# Fitting a minibinder to the methyltransferase RlmB

The surface this binder covers is an exposed strand edge, a hydrophobic patch beside it and a helix with an acidic face. It belongs to RlmB, a 23S rRNA (guanosine-2'-O-)-methyltransferase from Alphaproteobacteria. The 70-residue minibinder pairs its first strand with that edge and lays its helix alongside.

Target sequence: MLLVLDQVTDPHNVGAIMRSAVAFDAGALITTMRHSPTESGVLAKSASGALELIPYIQITNLADTIDELRRMGFQTIGLDSEGPQPLEATFAGDRVALVLGSEGKGLRQKTRQTVSALARLDMPGAIKSLNVSNAAAIAMYAARQYLKT

Starting binder: RLEEFEKPRPMPESNKVFSATFRKKHPNKDYVAESAYRFIARSRREGAKPHAFLIEEGDFYHIKIYREPQ

In silico complex, binder last:
């Protein structure tokens, strides 16, 4: 299981996501270079023990990176509030990469076009969005539950 | 493996296309190395000239890959 962030900019969110990724035994956290915190910024905010336990990878071209993950055998699933199916129904294969978008804009269009699938988290209550770090934790829990079978 | 890495030298930051940071003793370091090798291979398939550096800083390794414009 891998976690990929598309333009998640807040160091607190990236730090919280990194801690959750360690907790769910993700292999690496992958982010974009221009729109993500530097290693120093992430370490200073909330991810200090987690950097010892999970690789932090920054790239400039997320679509190319997603293509390489697919060639490595990963199902790449983008979280999108308008995704055609619930996340739980979307998993396939034995290698999963979860792709999350920015807090306000979600996934970029190129990212949406490149992932293997788009999936949503159903939110039946009055509030229809979650902080990206909470969405990441929920998505990773679901992926880990799937992969244990 | 290590033979894909050049001696570090100054490069334009606008040409940097990959950066990874991990502890030297991290159990997933082989996955990070494989990711870097695949990125180098993709850059070559696209006709670019990648330059990859392995930089040691305290207890951390940094991998940086730069790509020359075509």
């Amino acid at each position: 299981m891998l976690l990929v962030l598309d333009q998640v900019t807040d160091p607190h969110n990236v730090g919280a996501i990194m801690r959750s990724a360690v907790a769910f035994d993700a292999g690496a956290l992958i982010t974009t270079m221009r729109h993500s915190p530097t290693e120093s910024g992430v370490l200073a905010k909330s991810a200090s023990g987690a950097l010892e336990l999970i690789p932090y990878i920054q790239i400039t071209n997320l679509a190319d990176t997603i293509d390489e993950l697919r060639r490595m055998g990963f199902q790449t699933i983008g979280l999108d509030s308008e995704g055609p199916q619930p996340l739980e129904a979307t998993f396939a294969g034995d290698r999963v990469a979860l792709v999350l978008g920015s807090e306000g804009k979600g996934l970029r269009q190129k990212t949406r076009q490149t992932v293997s699938a788009l999936a949503r988290l159903d939110m039946p209550g009055a509030i229809k969005s979650l902080n990206v770090s909470n969405a990441a934790a929920i998505a990773m829990y679901a992926a880990r539950q799937y992969l244990k079978t | 493996r290590l033979e894909e890495f050049e001696k570090p030298r100054p490069m334009p930051e606008s040409n940097k296309v990959f950066s990874a940071t991990f502890r030297k003793k991290h159990p997933n370091k082989d996955y990070v190395a494989e990711s870097a090798y695949r990125f180098i291979a993709r850059s070559r398939r696209e006709g670019a000239k990648p330059h990859a550096f392995l930089i040691e800083e305290g207890d951390f390794y940094h991998i940086k890959i730069y790509r020359e414009p075509q």

Every structure and binding outcome here comes from a prediction model, not from measurement. Each candidate is compared with the working design, the best variant so far.

## 1. H26W and Y31R

The binder's loop residue His26 hydrogen-bonds to the backbone of target Leu53, while its helix residue Tyr31 rests on target Leu2, Ala28 and Met72. Does it bind better with H26W and Y31R?

No, it is predicted to bind worse. The candidate cannot be placed reliably on the target, so no contacts explain the result.

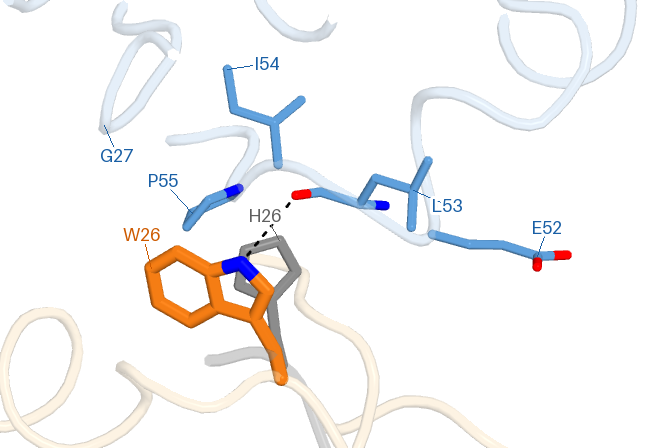
H26W near Leu53, Ile54 and Pro55, with the old side chain gray, the new one orange and target residues blue. Here and below, any dashes link polar atoms that lie close in one sampled model; the description keeps to bonds found in a majority of the models.

## 2. Y31V

Y31V removes the ring lying against target Leu2, Ala28 and Met72. Is it true that this candidate and the working design bind about equally?

True, by prediction. Valine only grazes Met72, suggesting that tyrosine adds little net benefit here. The working design stays.

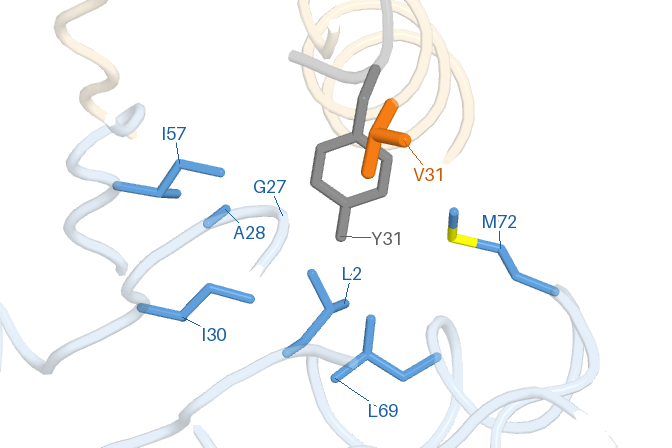
Y31V near target Leu2, Ala28 and Met72.

## 3. S35L

Ser35, on the binder's helix, has no lasting contact with the target. What would you anticipate from S35L?

A large predicted improvement. Leucine meets target Met72, probably covering hydrophobic surface that a small, polar serine cannot. Nearby, binder Tyr31 leaves target Leu2 and hydrogen-bonds to target Arg95. S35L joins the working design.

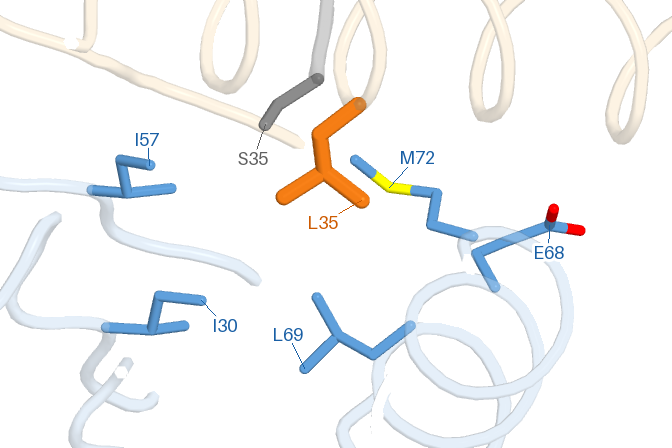
S35L near target Ile57, Leu69 and Met72.

## 4. A20I and H26D

Ala20, on the binder's strand, touches target Ile57, and binder His26 contacts target Leu53 and Pro55. Do A20I and H26D hurt or help?

They hurt predicted binding badly. Ile57 and Pro55 remain covered, but the hydrogen bond to Leu53 goes. Isoleucine may crowd the paired strands, or aspartate may sit poorly near backbone oxygens; this candidate cannot separate the two.

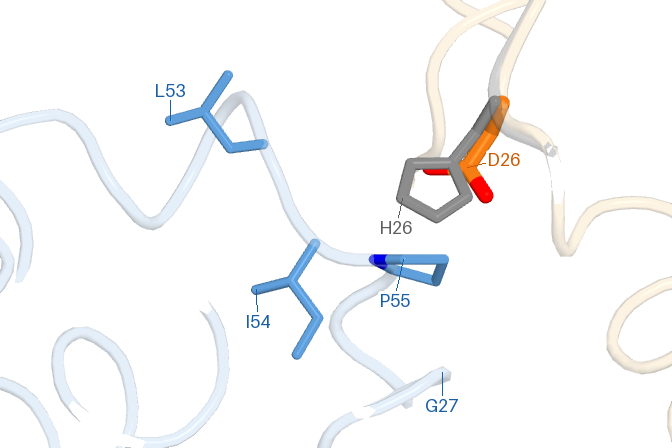
H26D near target Leu53 and Pro55.

## 5. S19R and V32K

Binder Ser19 pairs backbones with target Gln58, and Val32 on the binder's helix sits against target Pro55 and Ile57. Which way does binding move with S19R and V32K?

Sharply downward in the model, even though arginine adds a salt bridge to target Glu39. Lysine keeps valine's partners, so a plausible cost is its charge lying against hydrophobic surface, though neither substitution is isolated.

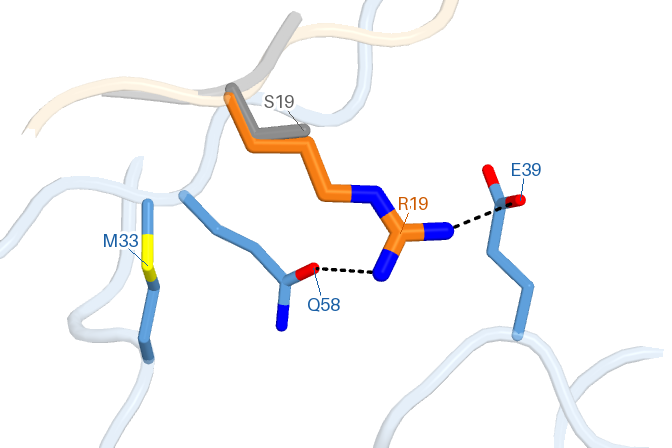
S19R near target Glu39 and Gln58.

## 6. L35A and F39M

On the binder's helix, Leu35 touches target Met72, and Phe39 touches target Ile59 and Thr65. With L35A and F39M, is binding increased, decreased or unchanged?

Decreased, the model predicts. Alanine makes no steady contact, and methionine only brushes target Thr65 and Glu68. Losing the helpful leucine is a likely contributor.

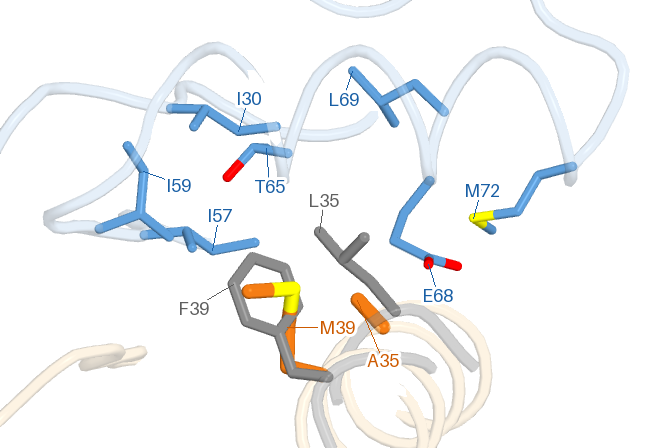
L35A and F39M near target Ile59, Thr65 and Met72.

## 7. V17Y and H26V

Binder Val17 pairs backbones with target Thr60, while His26 bonds to target Leu53. Do V17Y and H26V make the binder hold on better?

No, predicted binding is about the same. Tyrosine preserves the pairing and leans on Thr60, while valine touches target Pro55 without bonding to Leu53. That bond may be dispensable, or tyrosine may compensate. Neither substitution is kept.

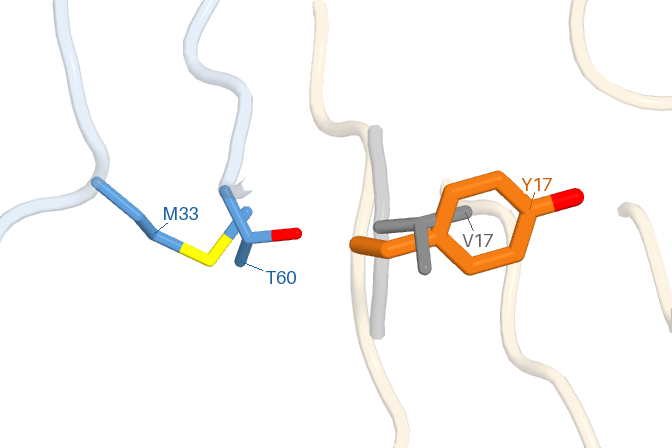
V17Y near target Met33 and Thr60.

## 8. S19H and F39M

Binder Ser19 pairs with target Gln58, and Phe39 lies on target Ile59 and Thr65. True or false: S19H with F39M leaves binding about equal?

False; the candidate is predicted to bind better. Histidine keeps the backbone pairing, methionine settles against target Asp64, Thr65 and Glu68, and binder Leu35 now reaches target Thr65 and Leu69. Flexible methionine may let the helices nest more closely, although histidine could also contribute. Both are carried forward.

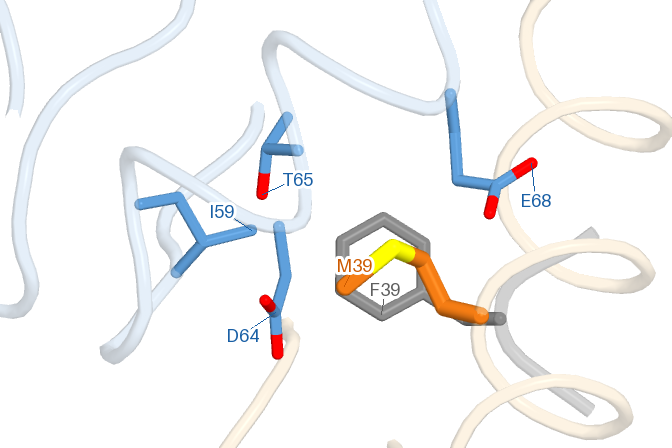
F39M near target Asp64, Thr65 and Glu68.

## 9. H26S and K49R

In the binder's loops, His26 contacts target Leu53 and Pro55, while Lys49 has no regular partner. What would you expect from H26S and K49R?

Essentially no predicted change. Serine gives up the Leu53 bond and skims Pro55, and arginine finds no partner either. Histidine's contacts seem to matter little, and the working design stands.

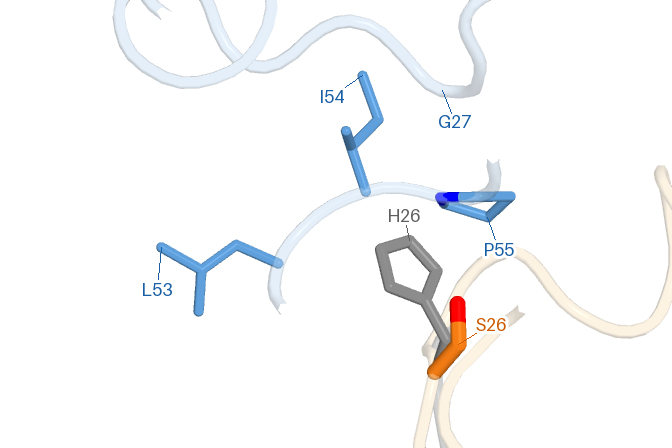
H26S near target Leu53 and Pro55.

## 10. R42Y

Arg42, on the binder's helix, forms salt bridges with target Asp64, Asp67 and Glu68, but also lies near the positive charge of target Arg71. Does R42Y help or hurt?

It hurts computed binding. Tyrosine touches and hydrogen-bonds to Asp64 alone. Its long, neutral aromatic side chain may be a poor match for this acidic patch.

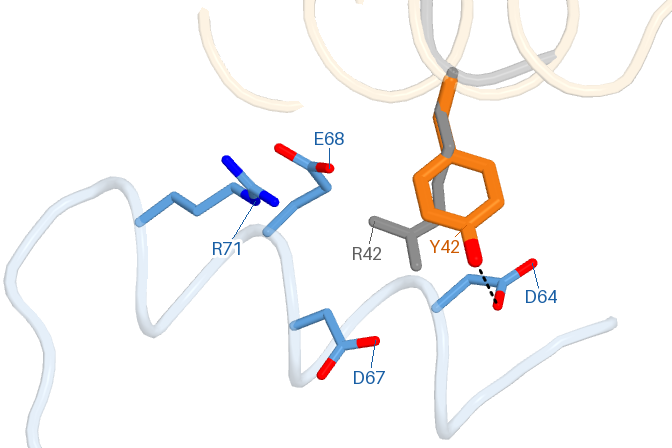
R42Y near target Asp64, Asp67, Glu68 and Arg71.

## 11. H19S and H26Y

Binder His19 and His26 bond to the target backbone at Gln58 and Leu53, respectively. Where does binding go with H19S and H26Y?

Downward, by prediction. Serine keeps the strand pairing, while tyrosine bonds to the backbone of target Gly27 instead of Leu53. The larger ring may fit the loop poorly, or His19 may offer something its contacts do not reveal.

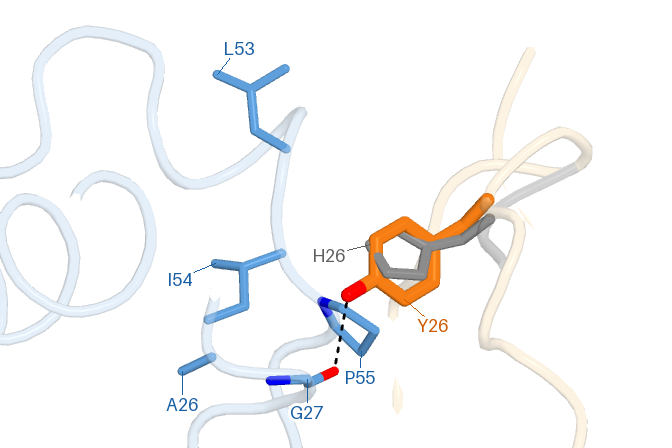
H26Y near target Gly27, Leu53 and Pro55.

## 12. V17T and F60R

Binder Val17 pairs with target Thr60, and Phe60, on the binder's third strand, touches target Glu52. Do V17T and F60R increase binding, decrease it or leave it unchanged?

Modelled binding is about unchanged, and neither is kept. Threonine retains the backbone pairing. Arginine bonds to the backbone of target Leu51, while binder Arg23 loses its salt bridge to Glu52, possibly an even trade.

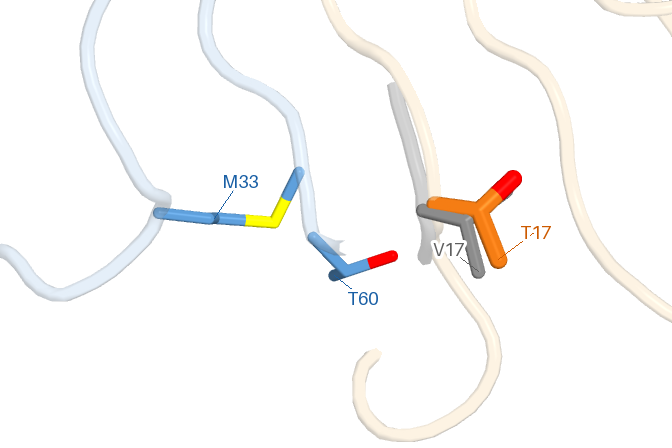
V17T near target Met33 and Thr60.

## 13. F18V and E46V

The binder's strand residue Phe18 covers target Ile57 and Ile59, and its helix residue Glu46 sits near the similarly charged target Asp64. Is binding better with F18V and E46V?

No, it is predicted to be worse. Binder Val18 reaches only Ile59, and Val46 makes no steady contact. Lost hydrophobic packing may outweigh any relief from repulsion.

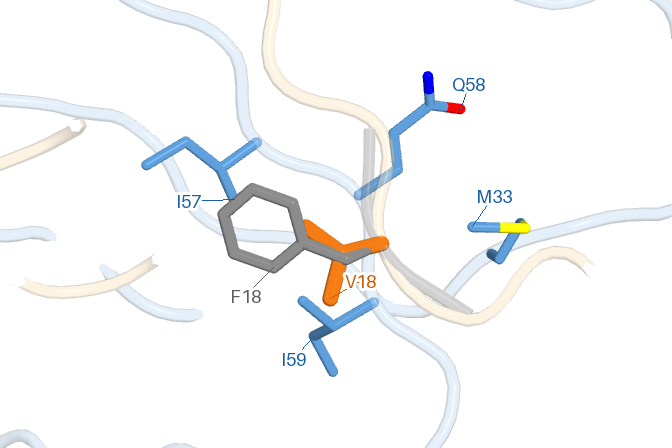
F18V near target Ile57 and Ile59.

## 14. H26S and R42Y

Binder His26 bonds to target Leu53, and Arg42 bridges to the target's acidic helix. Is it true that H26S with R42Y binds about as well as the working design?

False; predicted binding is worse. Serine hardly reaches target Pro55, and tyrosine again holds only target Asp64. R42Y alone also declines, making it the likely cause.

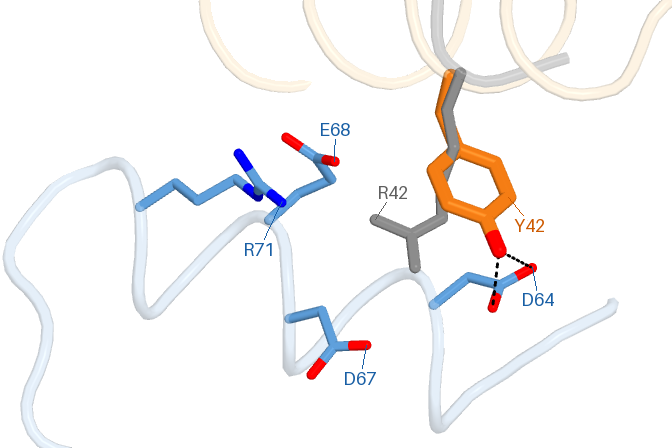
R42Y beside target Asp64, Asp67 and Glu68.

## 15. H26S

Binder His26 rests on target Pro55 and bonds to target Leu53. What would you anticipate from H26S on its own?

Essentially no change in computed binding. Serine loses the bond and most of the packing, so neither appears essential. The working design keeps histidine.

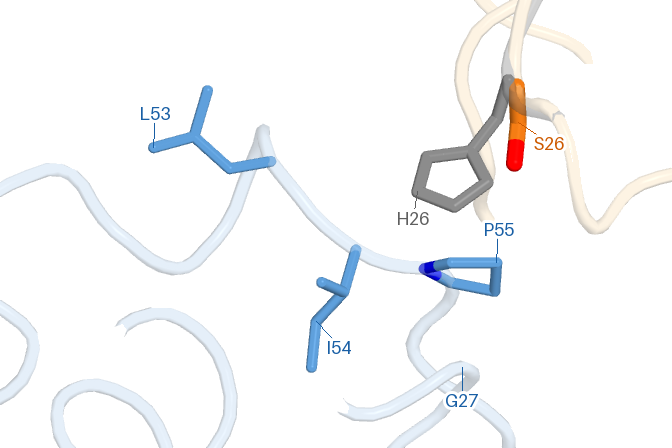
H26S beside target Leu53, Ile54 and Pro55.

## 16. Y31F and A33F

Binder Tyr31 now touches and hydrogen-bonds to target Arg95, while Ala33, also on the binder's helix, has no steady partner. Do Y31F and A33F hurt or help?

They help, the model predicts. Binder Phe31 nestles among target Leu2, Ala28, Leu69, Met72 and Phe74, while binder Leu35 gives up Leu69 and Met72. Removing the hydroxyl probably suits this hydrophobic pocket. Binder Phe33 makes no lasting contact, but could act indirectly. Both enter the working design.

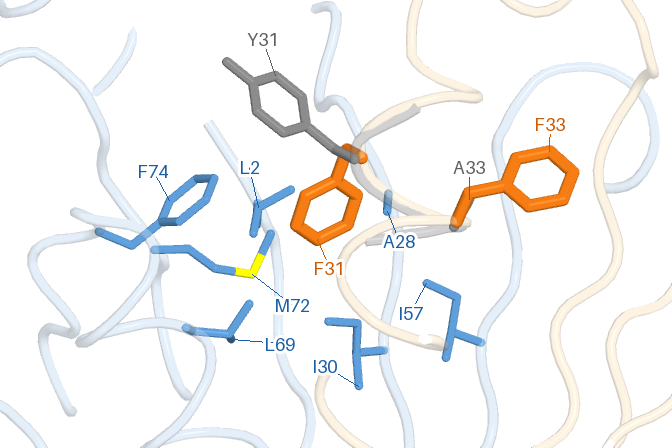
Y31F and A33F with target Leu2, Ala28, Leu69, Met72 and Phe74.

## 17. R9Q and P50Q

Neither Arg9, in a binder loop, nor Pro50, in its second strand, steadily touches the target. Which way does binding move with R9Q and P50Q?

Nowhere; the prediction stays flat, presumably because both glutamines also lie outside the interface. Neither is kept.

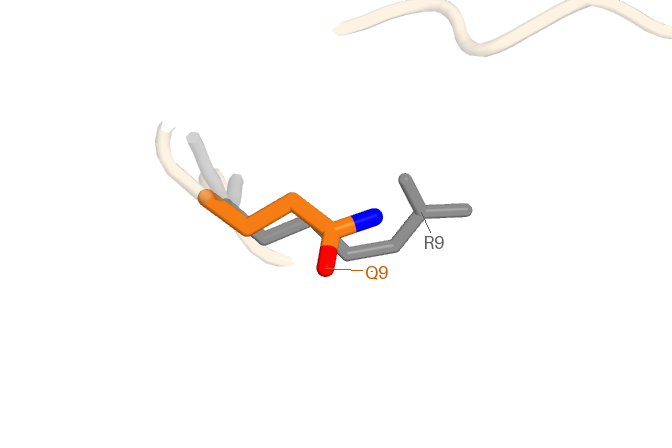
R9Q, with no target residue close enough to draw.

## 18. R42H

Binder Arg42 still forms salt bridges with target Asp64, Asp67 and Glu68. With R42H, is binding increased, decreased or unchanged?

About unchanged in the model, so arginine stays. Histidine touches and hydrogen-bonds only to Asp64, just as tyrosine does, so contacts do not explain their different outcomes. Histidine's smaller size or the updated working design may matter.

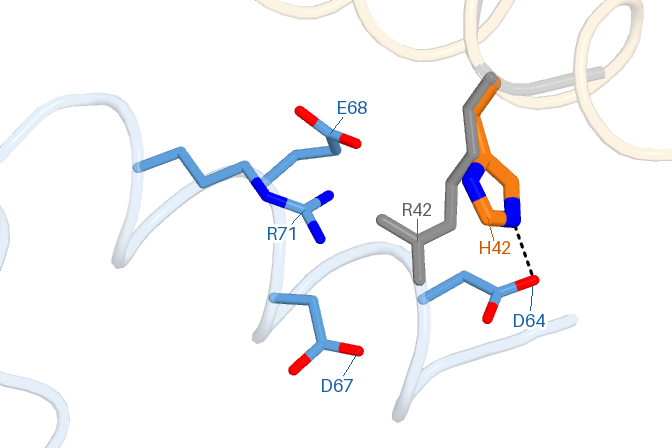
R42H near target Asp64, Asp67, Glu68 and Arg71.

## What this target wants

The best design is candidate 16, which carries S19H, Y31F, A33F, S35L and F39M and is predicted to bind far better than the start.

Final binder: RLEEFEKPRPMPESNKVFHATFRKKHPNKDFVFELAYRMIARSRREGAKPHAFLIEEGDFYHIKIYREPQ

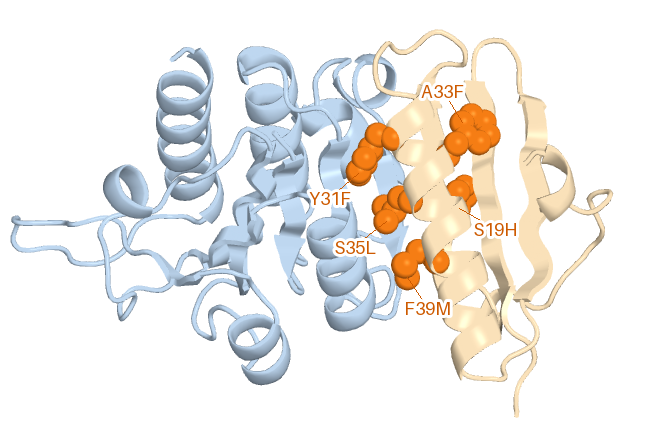
The final complex, with the target pale blue, the binder pale orange and side chains that differ from the start as orange spheres.

The predictions favor a binder whose positions 17, 19 and 21 pair backbones with target Thr60, Gln58 and Tyr56, with hydrophobic side chains alongside. On the binder, leucine at 35 has the clearest support. Phenylalanine at 18 and 31, histidine at 19, alanine at 20, valine at 32 and methionine at 39 also appear favored, though only through paired substitutions.

Facing the target's acidic helix, binder position 42 accepts arginine or histidine, so its salt bridges look optional. Binder position 17 appears tolerant, and 26 accepts serine or valine.

The predictions argue against tyrosine at binder position 42. More tentatively, they discourage shrinking 18 or 35, enlarging 20, placing a positive charge at 31 or 32, and putting aspartate or a large aromatic ring at 26.